Biochemist: The target is an SRPBCC domain-containing protein from Mesorhizobium.

Target sequence: MDRKLVEPDVSDRPHDTRVERVMSASCQAIYRSFTTDWEGWFALEGALIADPVLNGQLFFVVEHEGKRHPHYGRFLTLEPDRKVELTWLTGTDGTQGAETVLSVDLEPRAGGCTLTLIHRGFYDQEHADHHGKSWEQILAGLDKRLTN

Starting minibinder: MTPKEILKEIESFEDFPEIKQIGKIMSTMSEEELKIAFKITKVIIKNKLNNYSSKALKKLFEKLEKLN

A model of the two together, with the target as the first chain:
């Protein structure tokens, strides 16, 4: 019996952000990081549940400034080494309890991978912009981790 | 039910091992962090009820609804 894939309706939450970064890491390494290998770069060690199949569950905790922030997602699109799309739900200081959508597109290039991230479904542009700035820093950290 | 009692139910939830595992992770959180985690767990269960018929899930969802 196939799982029903129910995508969130973001028509009433039209704000988004886009981040593009030329990564030194391979598209394969980045794809694994956004599917199975969340621990060590984003997820707190021992606080990860990842089932990278369509409608599969992602749950993890991020520790930041002494506080633990649970994150929940469902995988919507999985194209090996090329695309991961998932829902992204956090608390009041993040997505305000809304199921947003995170899309990561990966294009191979000589010596690395061009990563395009689109995060959509925010109630307001301020929160979308904040997430975009956070993603820029997070992706730089990921690239450093994957290439060292 | 108190938040502590509901957390115990999540930690011992056998029908869906990933819910049990979430409860185990939640047991390391403060009361303030748990308020957010319970709201997220409620959404997780709601989404699972779209694909699964489970009395245990429905009962847990109702308890989480009452926590507000």

Structural biologist: Every structure and binding outcome here comes from prediction, not laboratory measurement.

Biochemist: The first round puts arginine in place of the binder's Glu33, which lies against the target's Arg68 and hydrogen-bonds to its backbone. Would I regret ordering it?

Structural biologist: Probably; predicted binding gets far worse. No reliable pose emerges, so I can only infer that a positive charge beside Arg68 is unwelcome.

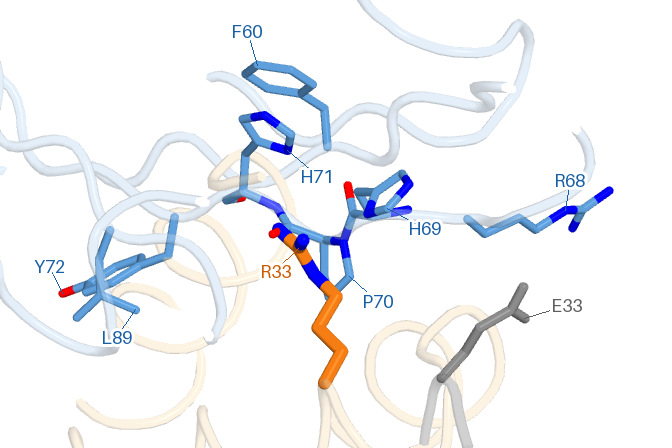
Arginine replacing Glu33, overlaid on the earlier pose near target Arg68 and Pro70, with the old side chain gray, the new orange and target residues blue. The close-ups each come from a single predicted structure, whose polar contacts are dashed; the description keeps to bonds found in a majority of the models.

Biochemist: The binder's Ala37 only grazes the target's Pro70. Is glutamine there harmful or helpful?

Structural biologist: Very harmful, the prediction says. Gln37 hydrogen-bonds to target Tyr72, but the binder's Thr28 and Glu33 lose their hydrogen bonds to target Arg68. The longer side chain may disturb how the helix sits.

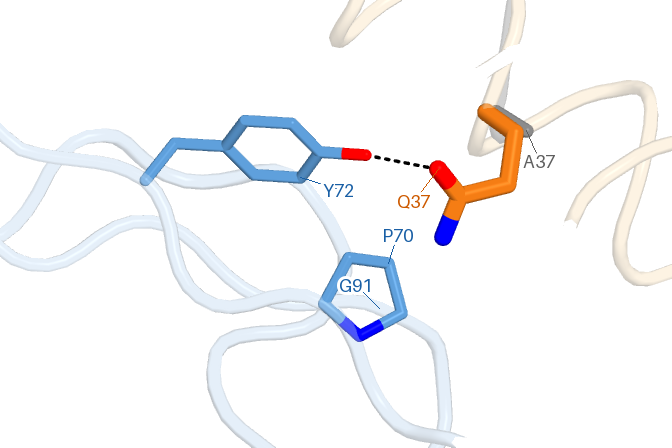
Glutamine replacing Ala37 near target Pro70 and Tyr72, with the old binder overlaid on the new pose.

Biochemist: Next come aspartate in place of Glu33, leucine in place of Ile44 and glutamine in place of Tyr52. The originals meet the target's Arg68, its Phe59 and Tyr72, and marginally its Arg3, respectively. Is affinity enhanced?

Structural biologist: No, predicted affinity is greatly diminished. Asp33 retains its contacts, Leu44 trades target Phe59 for Gln57, and Gln52 has no lasting partner. Hydrogen bonds to target Gln57 and Glu99 disappear, but I can't blame one substitution.

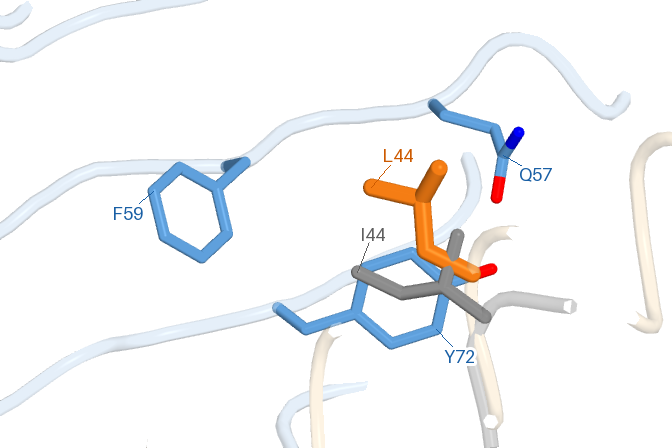
Leucine replacing Ile44, with target Gln57, Phe59 and Tyr72.

Biochemist: The binder's loop residue Thr28 hydrogen-bonds to target Arg68. Would I regret aspartate there?

Structural biologist: Probably; modelled binding falls sharply. Despite its opposite charge, Asp28 hardly reaches Arg68, and bonds to target Gln57 and Glu99 vanish too. Its geometry may suit this loop poorly.

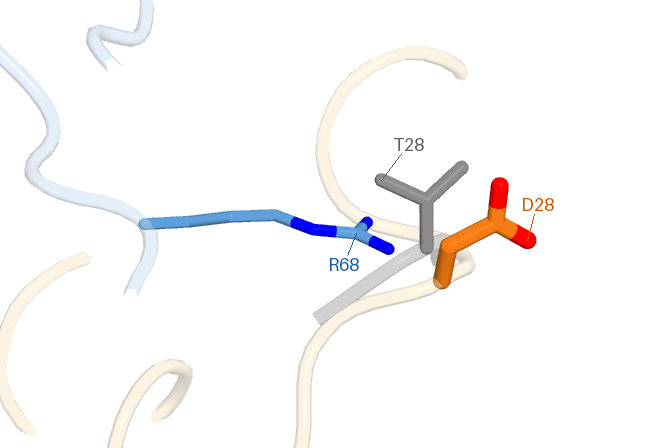
Aspartate replacing Thr28 beside target Arg68.

Biochemist: The binder's Asn47 hydrogen-bonds to target Tyr72 and Glu99 and rests against Arg74. Does tyrosine there help or harm?

Structural biologist: It harms badly, by prediction, leaving no trustworthy pose. The ring may be too large for this polar site.

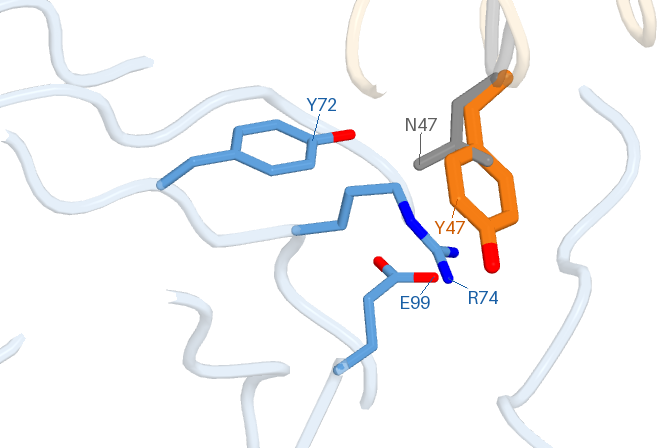
Tyrosine replacing Asn47, overlaid on the earlier pose with target Tyr72, Arg74 and Glu99.

Biochemist: Does glutamate in place of Ala37, with its faint touch on target Pro70, improve on the starting affinity?

Structural biologist: No, computed affinity is much lower. Glu37 bonds to target Tyr72, but the binder shifts, its Gln21 and Ile22 leaving target Ile49. Neutral glutamine also fared badly, so I suspect size matters beyond charge.

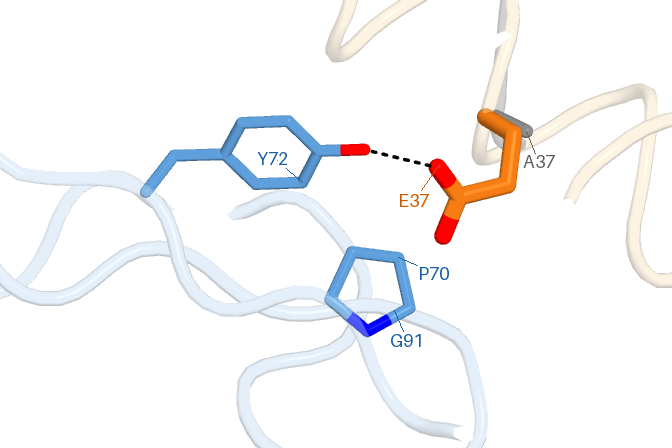
Glutamate replacing Ala37 near target Pro70 and Tyr72, with the old binder overlaid on the new pose.

Biochemist: This round has isoleucine in place of Met26 and phenylalanine in place of both Met29 and Ile44. Met26 has no stable contact, Met29 meets target Pro70, and Ile44 meets target Phe59 and Tyr72. Any regrets about ordering?

Structural biologist: No, predicted binding improves, making this the best design so far. Phe29 spans target Val61, Arg68 and Pro70. Phe44 retains both partners and adds packing and a backbone hydrogen bond with target Gln57, while Ile26 skims target Phe59. The binder's Glu33 also gains a salt bridge to Arg68. The rings plausibly cover the surface more fully, though the credit can't be divided.

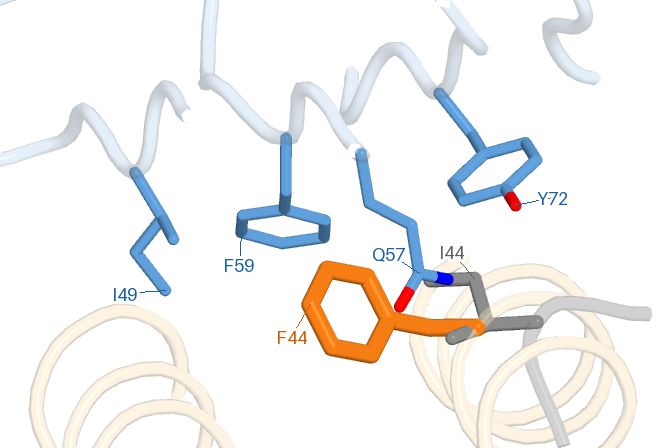
Phenylalanine replacing Ile44, with target Ile49, Gln57, Phe59 and Tyr72.

Biochemist: On that design, take tyrosine in place of Phe29, aspartate in place of Ala37 and serine in place of Asn47. The originals cover the target's Val61, Arg68 and Pro70, graze its Pro70, and now lean on its Gln57, respectively. Harmful or helpful?

Structural biologist: Strongly harmful, the model suggests. Asp37 and Ser47 hydrogen-bond to target Tyr72 and Glu99, but Tyr29 loses Val61, and the binder's Glu33 loses packing and its backbone bond with Arg68. Asp37 echoes the earlier trouble there, without being isolated.

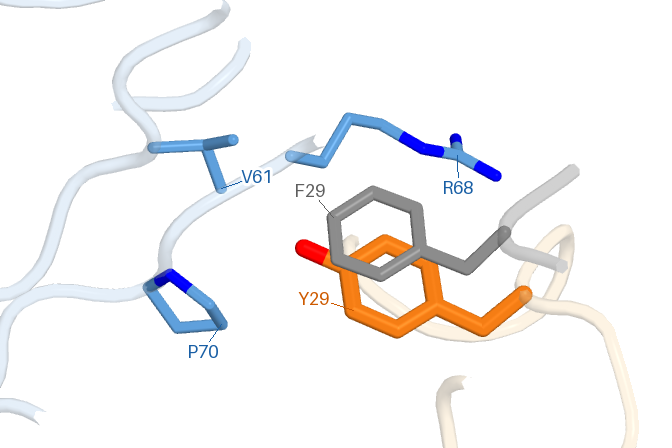
Tyrosine replacing Phe29, with target Val61, Arg68 and Pro70.

Biochemist: The binder's Ile22, in helix 2, sits against target Ile49 and Phe59. Does tryptophan there enhance affinity?

Structural biologist: No, it is predicted to drop steeply. Trp22 additionally reaches target Val61 and Pro70, but the binder's Ile25 and Ile40 lose Phe59. The large ring seems to crowd out its neighbours.

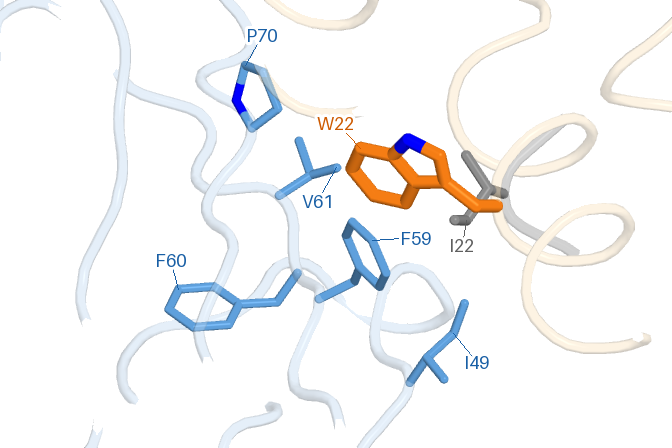
Tryptophan replacing Ile22, with target Ile49, Phe59, Val61 and Pro70.

Biochemist: Would I regret glutamine in place of Asn51, which brushes target Arg3 and Asn55?

Structural biologist: Not really; predicted binding is about the same. Gln51 hydrogen-bonds to the backbone of Asn55, but such a peripheral bond probably gains little over water. We keep Asn51.

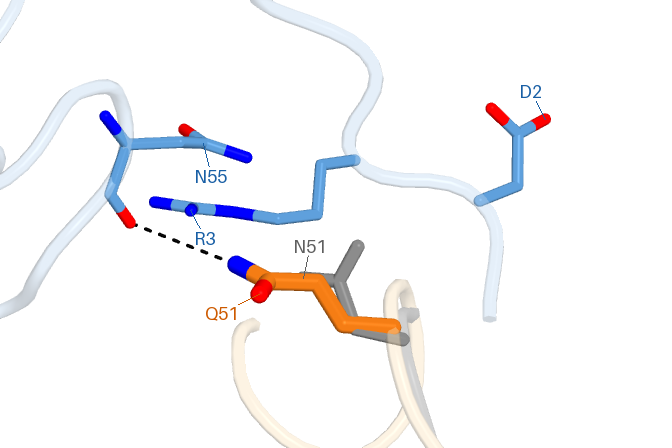
Glutamine replacing Asn51, with target Asp2, Arg3 and Asn55.

Biochemist: Now glutamate in place of Thr28, asparagine in place of Ile36 and serine in place of Asn51. The originals hydrogen-bond to target Arg68, rest on target Pro70, and brush target Arg3 and Asn55, respectively. Helpful or harmful?

Structural biologist: Neither, the prediction suggests, so none is kept. Glu28 preserves a backbone hydrogen bond to Arg68, while Asn36 and Ser51 make only glancing contacts. Negative charge at 28 can apparently be tolerated, at least in this setting.

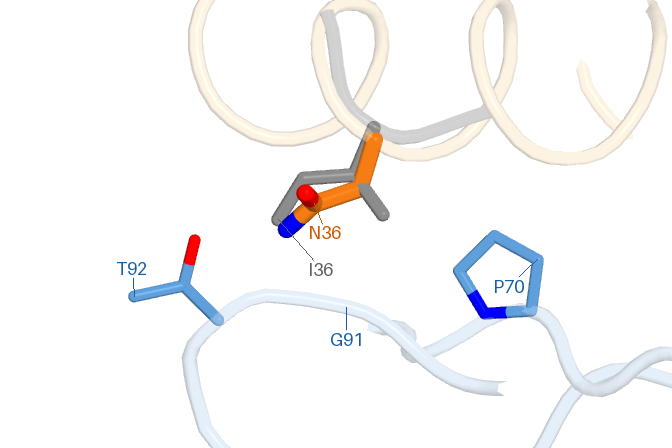
Asparagine replacing Ile36, with target Pro70, Gly91 and Thr92.

Biochemist: Consider glutamine in place of Thr28 and tyrosine in place of both Phe29 and Glu33. All three originals engage target Arg68, and Phe29 also covers Val61 and Pro70. Does affinity exceed the best design so far?

Structural biologist: No, it is computed to be far weaker, and the binder shifts. Gln28 still bonds to Arg68 and Tyr29 retains its partners, but Tyr33 moves to target Lys67. Losing the salt bridge is a plausible, unisolated cause.

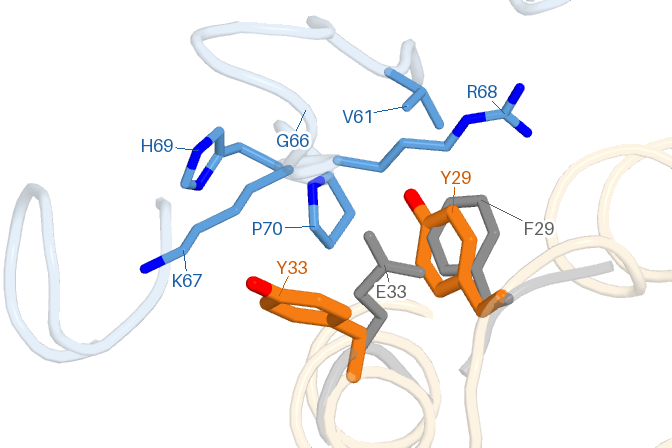
Tyrosines replacing Phe29 and Glu33, with target Val61, Lys67, Arg68 and Pro70.

Biochemist: What about aspartate in place of Glu18, methionine in place of Ile25 and leucine in place of Phe44? Glu18 touches target Ile49; Ile25, target Ala47, Ile49 and Phe59; Phe44, target Gln57, Phe59 and Tyr72. A regrettable order?

Structural biologist: Not really; modelled binding hardly changes, and none is adopted. The packing partners all remain, and Met25 adds target Leu48, though Leu44 lacks the backbone bond to Gln57. Preserving hydrophobic cover may be enough.

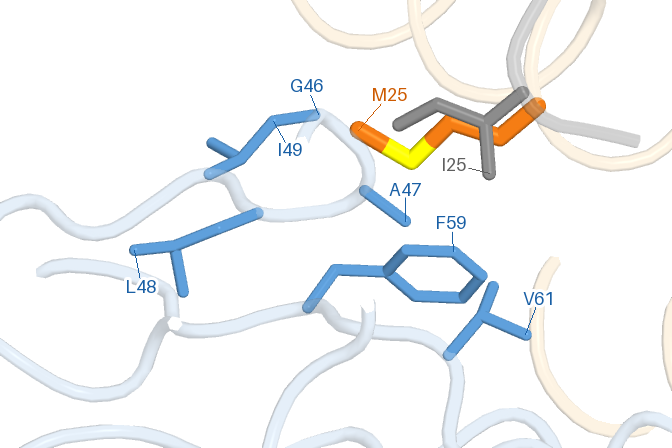
Methionine replacing Ile25, with target Ala47, Leu48, Ile49 and Phe59.

Biochemist: Next, valine in place of Ile22, serine in place of Ala37 and methionine in place of Phe44. The originals contact the target's Ile49 and Phe59, barely its Pro70, and its Gln57, Phe59 and Tyr72, respectively. Harm or help?

Structural biologist: Neither, as modelled, so the design stands. Val22 holds only Phe59, Ser37 still just grazes Pro70, and Met44 packs against the same three residues. Position 44 apparently needn't be aromatic, and serine seems small enough for 37.

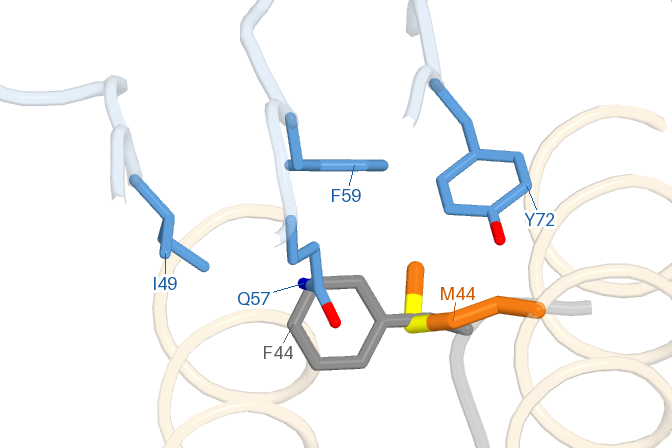
Methionine replacing Phe44, with target Ile49, Gln57, Phe59 and Tyr72.

Biochemist: Does aspartate in place of Asn47, currently against target Gln57, give enhanced affinity?

Structural biologist: Yes, predicted affinity rises, and this becomes the best design so far. Asp47 forms a salt bridge with target Arg74 and a hydrogen bond with Tyr72, which apparently outweigh the like charge of nearby target Glu99. The binder's Gln21 and Lys48 also gain hydrogen bonds, to the target's Leu48 backbone and Gln57 respectively.

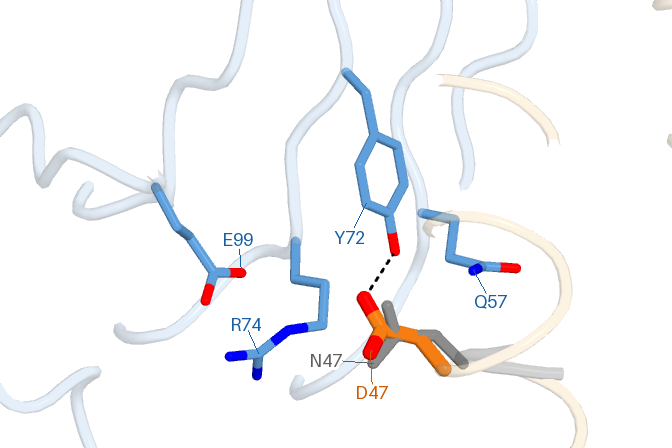
Aspartate replacing Asn47, with target Gln57, Tyr72, Arg74 and Glu99.

Biochemist: From there, take leucine in place of Glu18, threonine in place of Ser30 and valine in place of Glu33. Glu18 touches target Ile49, Ser30 skims target Arg68, and Glu33 salt-bridges to it. Would I regret these?

Structural biologist: Probably; binding is predicted to be much worse. Leu18 stays on Ile49, Thr30 has no steady partner, and Val33 scarcely meets Arg68 or Pro70. I suspect the lost Arg68 bonds, although three substitutions come together.

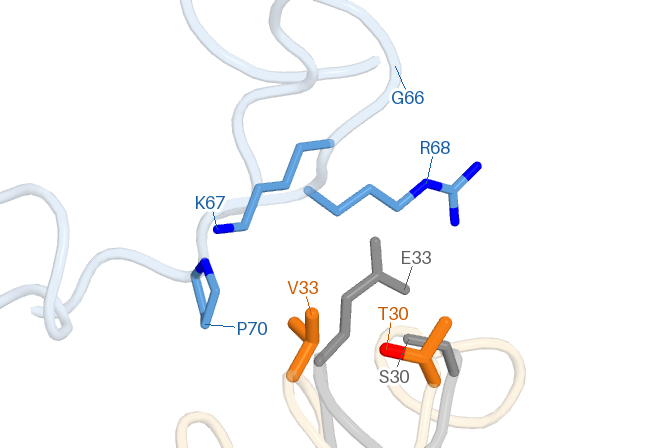
Valine replacing Glu33 and threonine replacing Ser30, with target Lys67, Arg68 and Pro70.

Biochemist: The binder's Ile40, in helix 3, nestles among target Phe59, Pro70, Tyr72, Leu89 and Thr90. Is glycine there helpful or harmful?

Structural biologist: Severely harmful, the prediction indicates. Gly40 has only faint contact with Tyr72 and Leu89. It probably leaves a hollow in the interface, and may also loosen the helix.

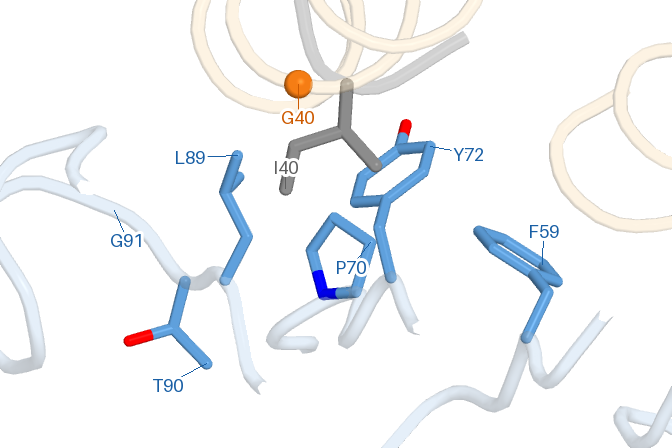
Glycine replacing Ile40, with target Phe59, Pro70, Tyr72, Leu89 and Thr90.

Biochemist: Does glutamine in place of Glu18, which lies against target Ile49, enhance affinity?

Structural biologist: No, predicted affinity is comparable, so Glu18 stays. Gln18 makes the same contact, suggesting the charge matters little.

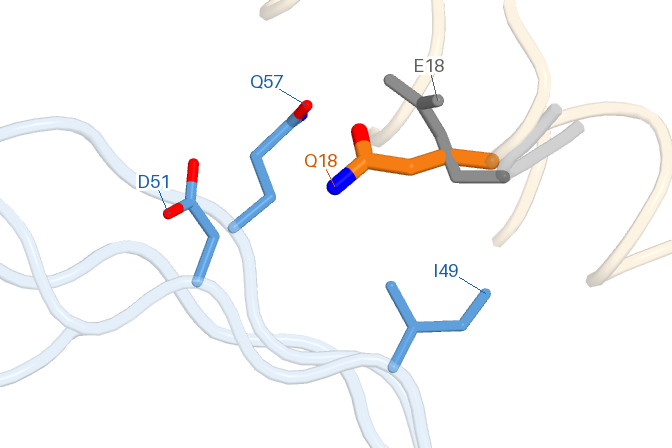
Glutamine replacing Glu18, with target Ile49, Asp51 and Gln57.

Biochemist: Which design comes out best overall?

Structural biologist: The one carrying Ile26, Phe29, Phe44 and Asp47. It has a confidently modelled interface and is predicted to bind better than the start.

Its sequence: MTPKEILKEIESFEDFPEIKQIGKIISTFSEEELKIAFKITKVFIKDKLNNYSSKALKKLFEKLEKLN

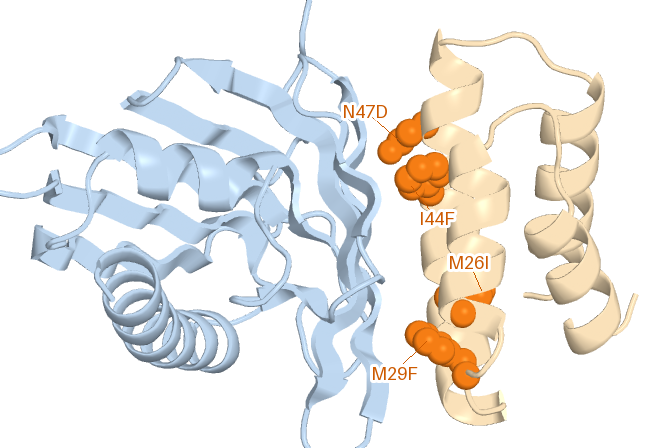
The final complex, target pale blue and binder pale orange, with side chains that differ from the start as orange spheres.

Biochemist: So what does this target want from a binder?

Structural biologist: The predictions favor hydrophobic cover over the target's Ile49, Phe59, Pro70, Tyr72 and Leu89. On the binder, that means moderately sized aliphatic residues at 22 and 25, isoleucine at 40, phenylalanine at 29, and phenylalanine, leucine or methionine at 44. They also favor two acidic anchors: Glu33 for target Arg68, since every variant replacing it fares much worse, and Asp47 for target Arg74.

Binder positions 18, 36 and 51 look more forgiving, while 37 should stay as small as alanine or serine. The predictions argue against tryptophan at 22, aspartate at 28, glycine at 40 and tyrosine at 47, and against buying one new contact at the cost of several existing ones.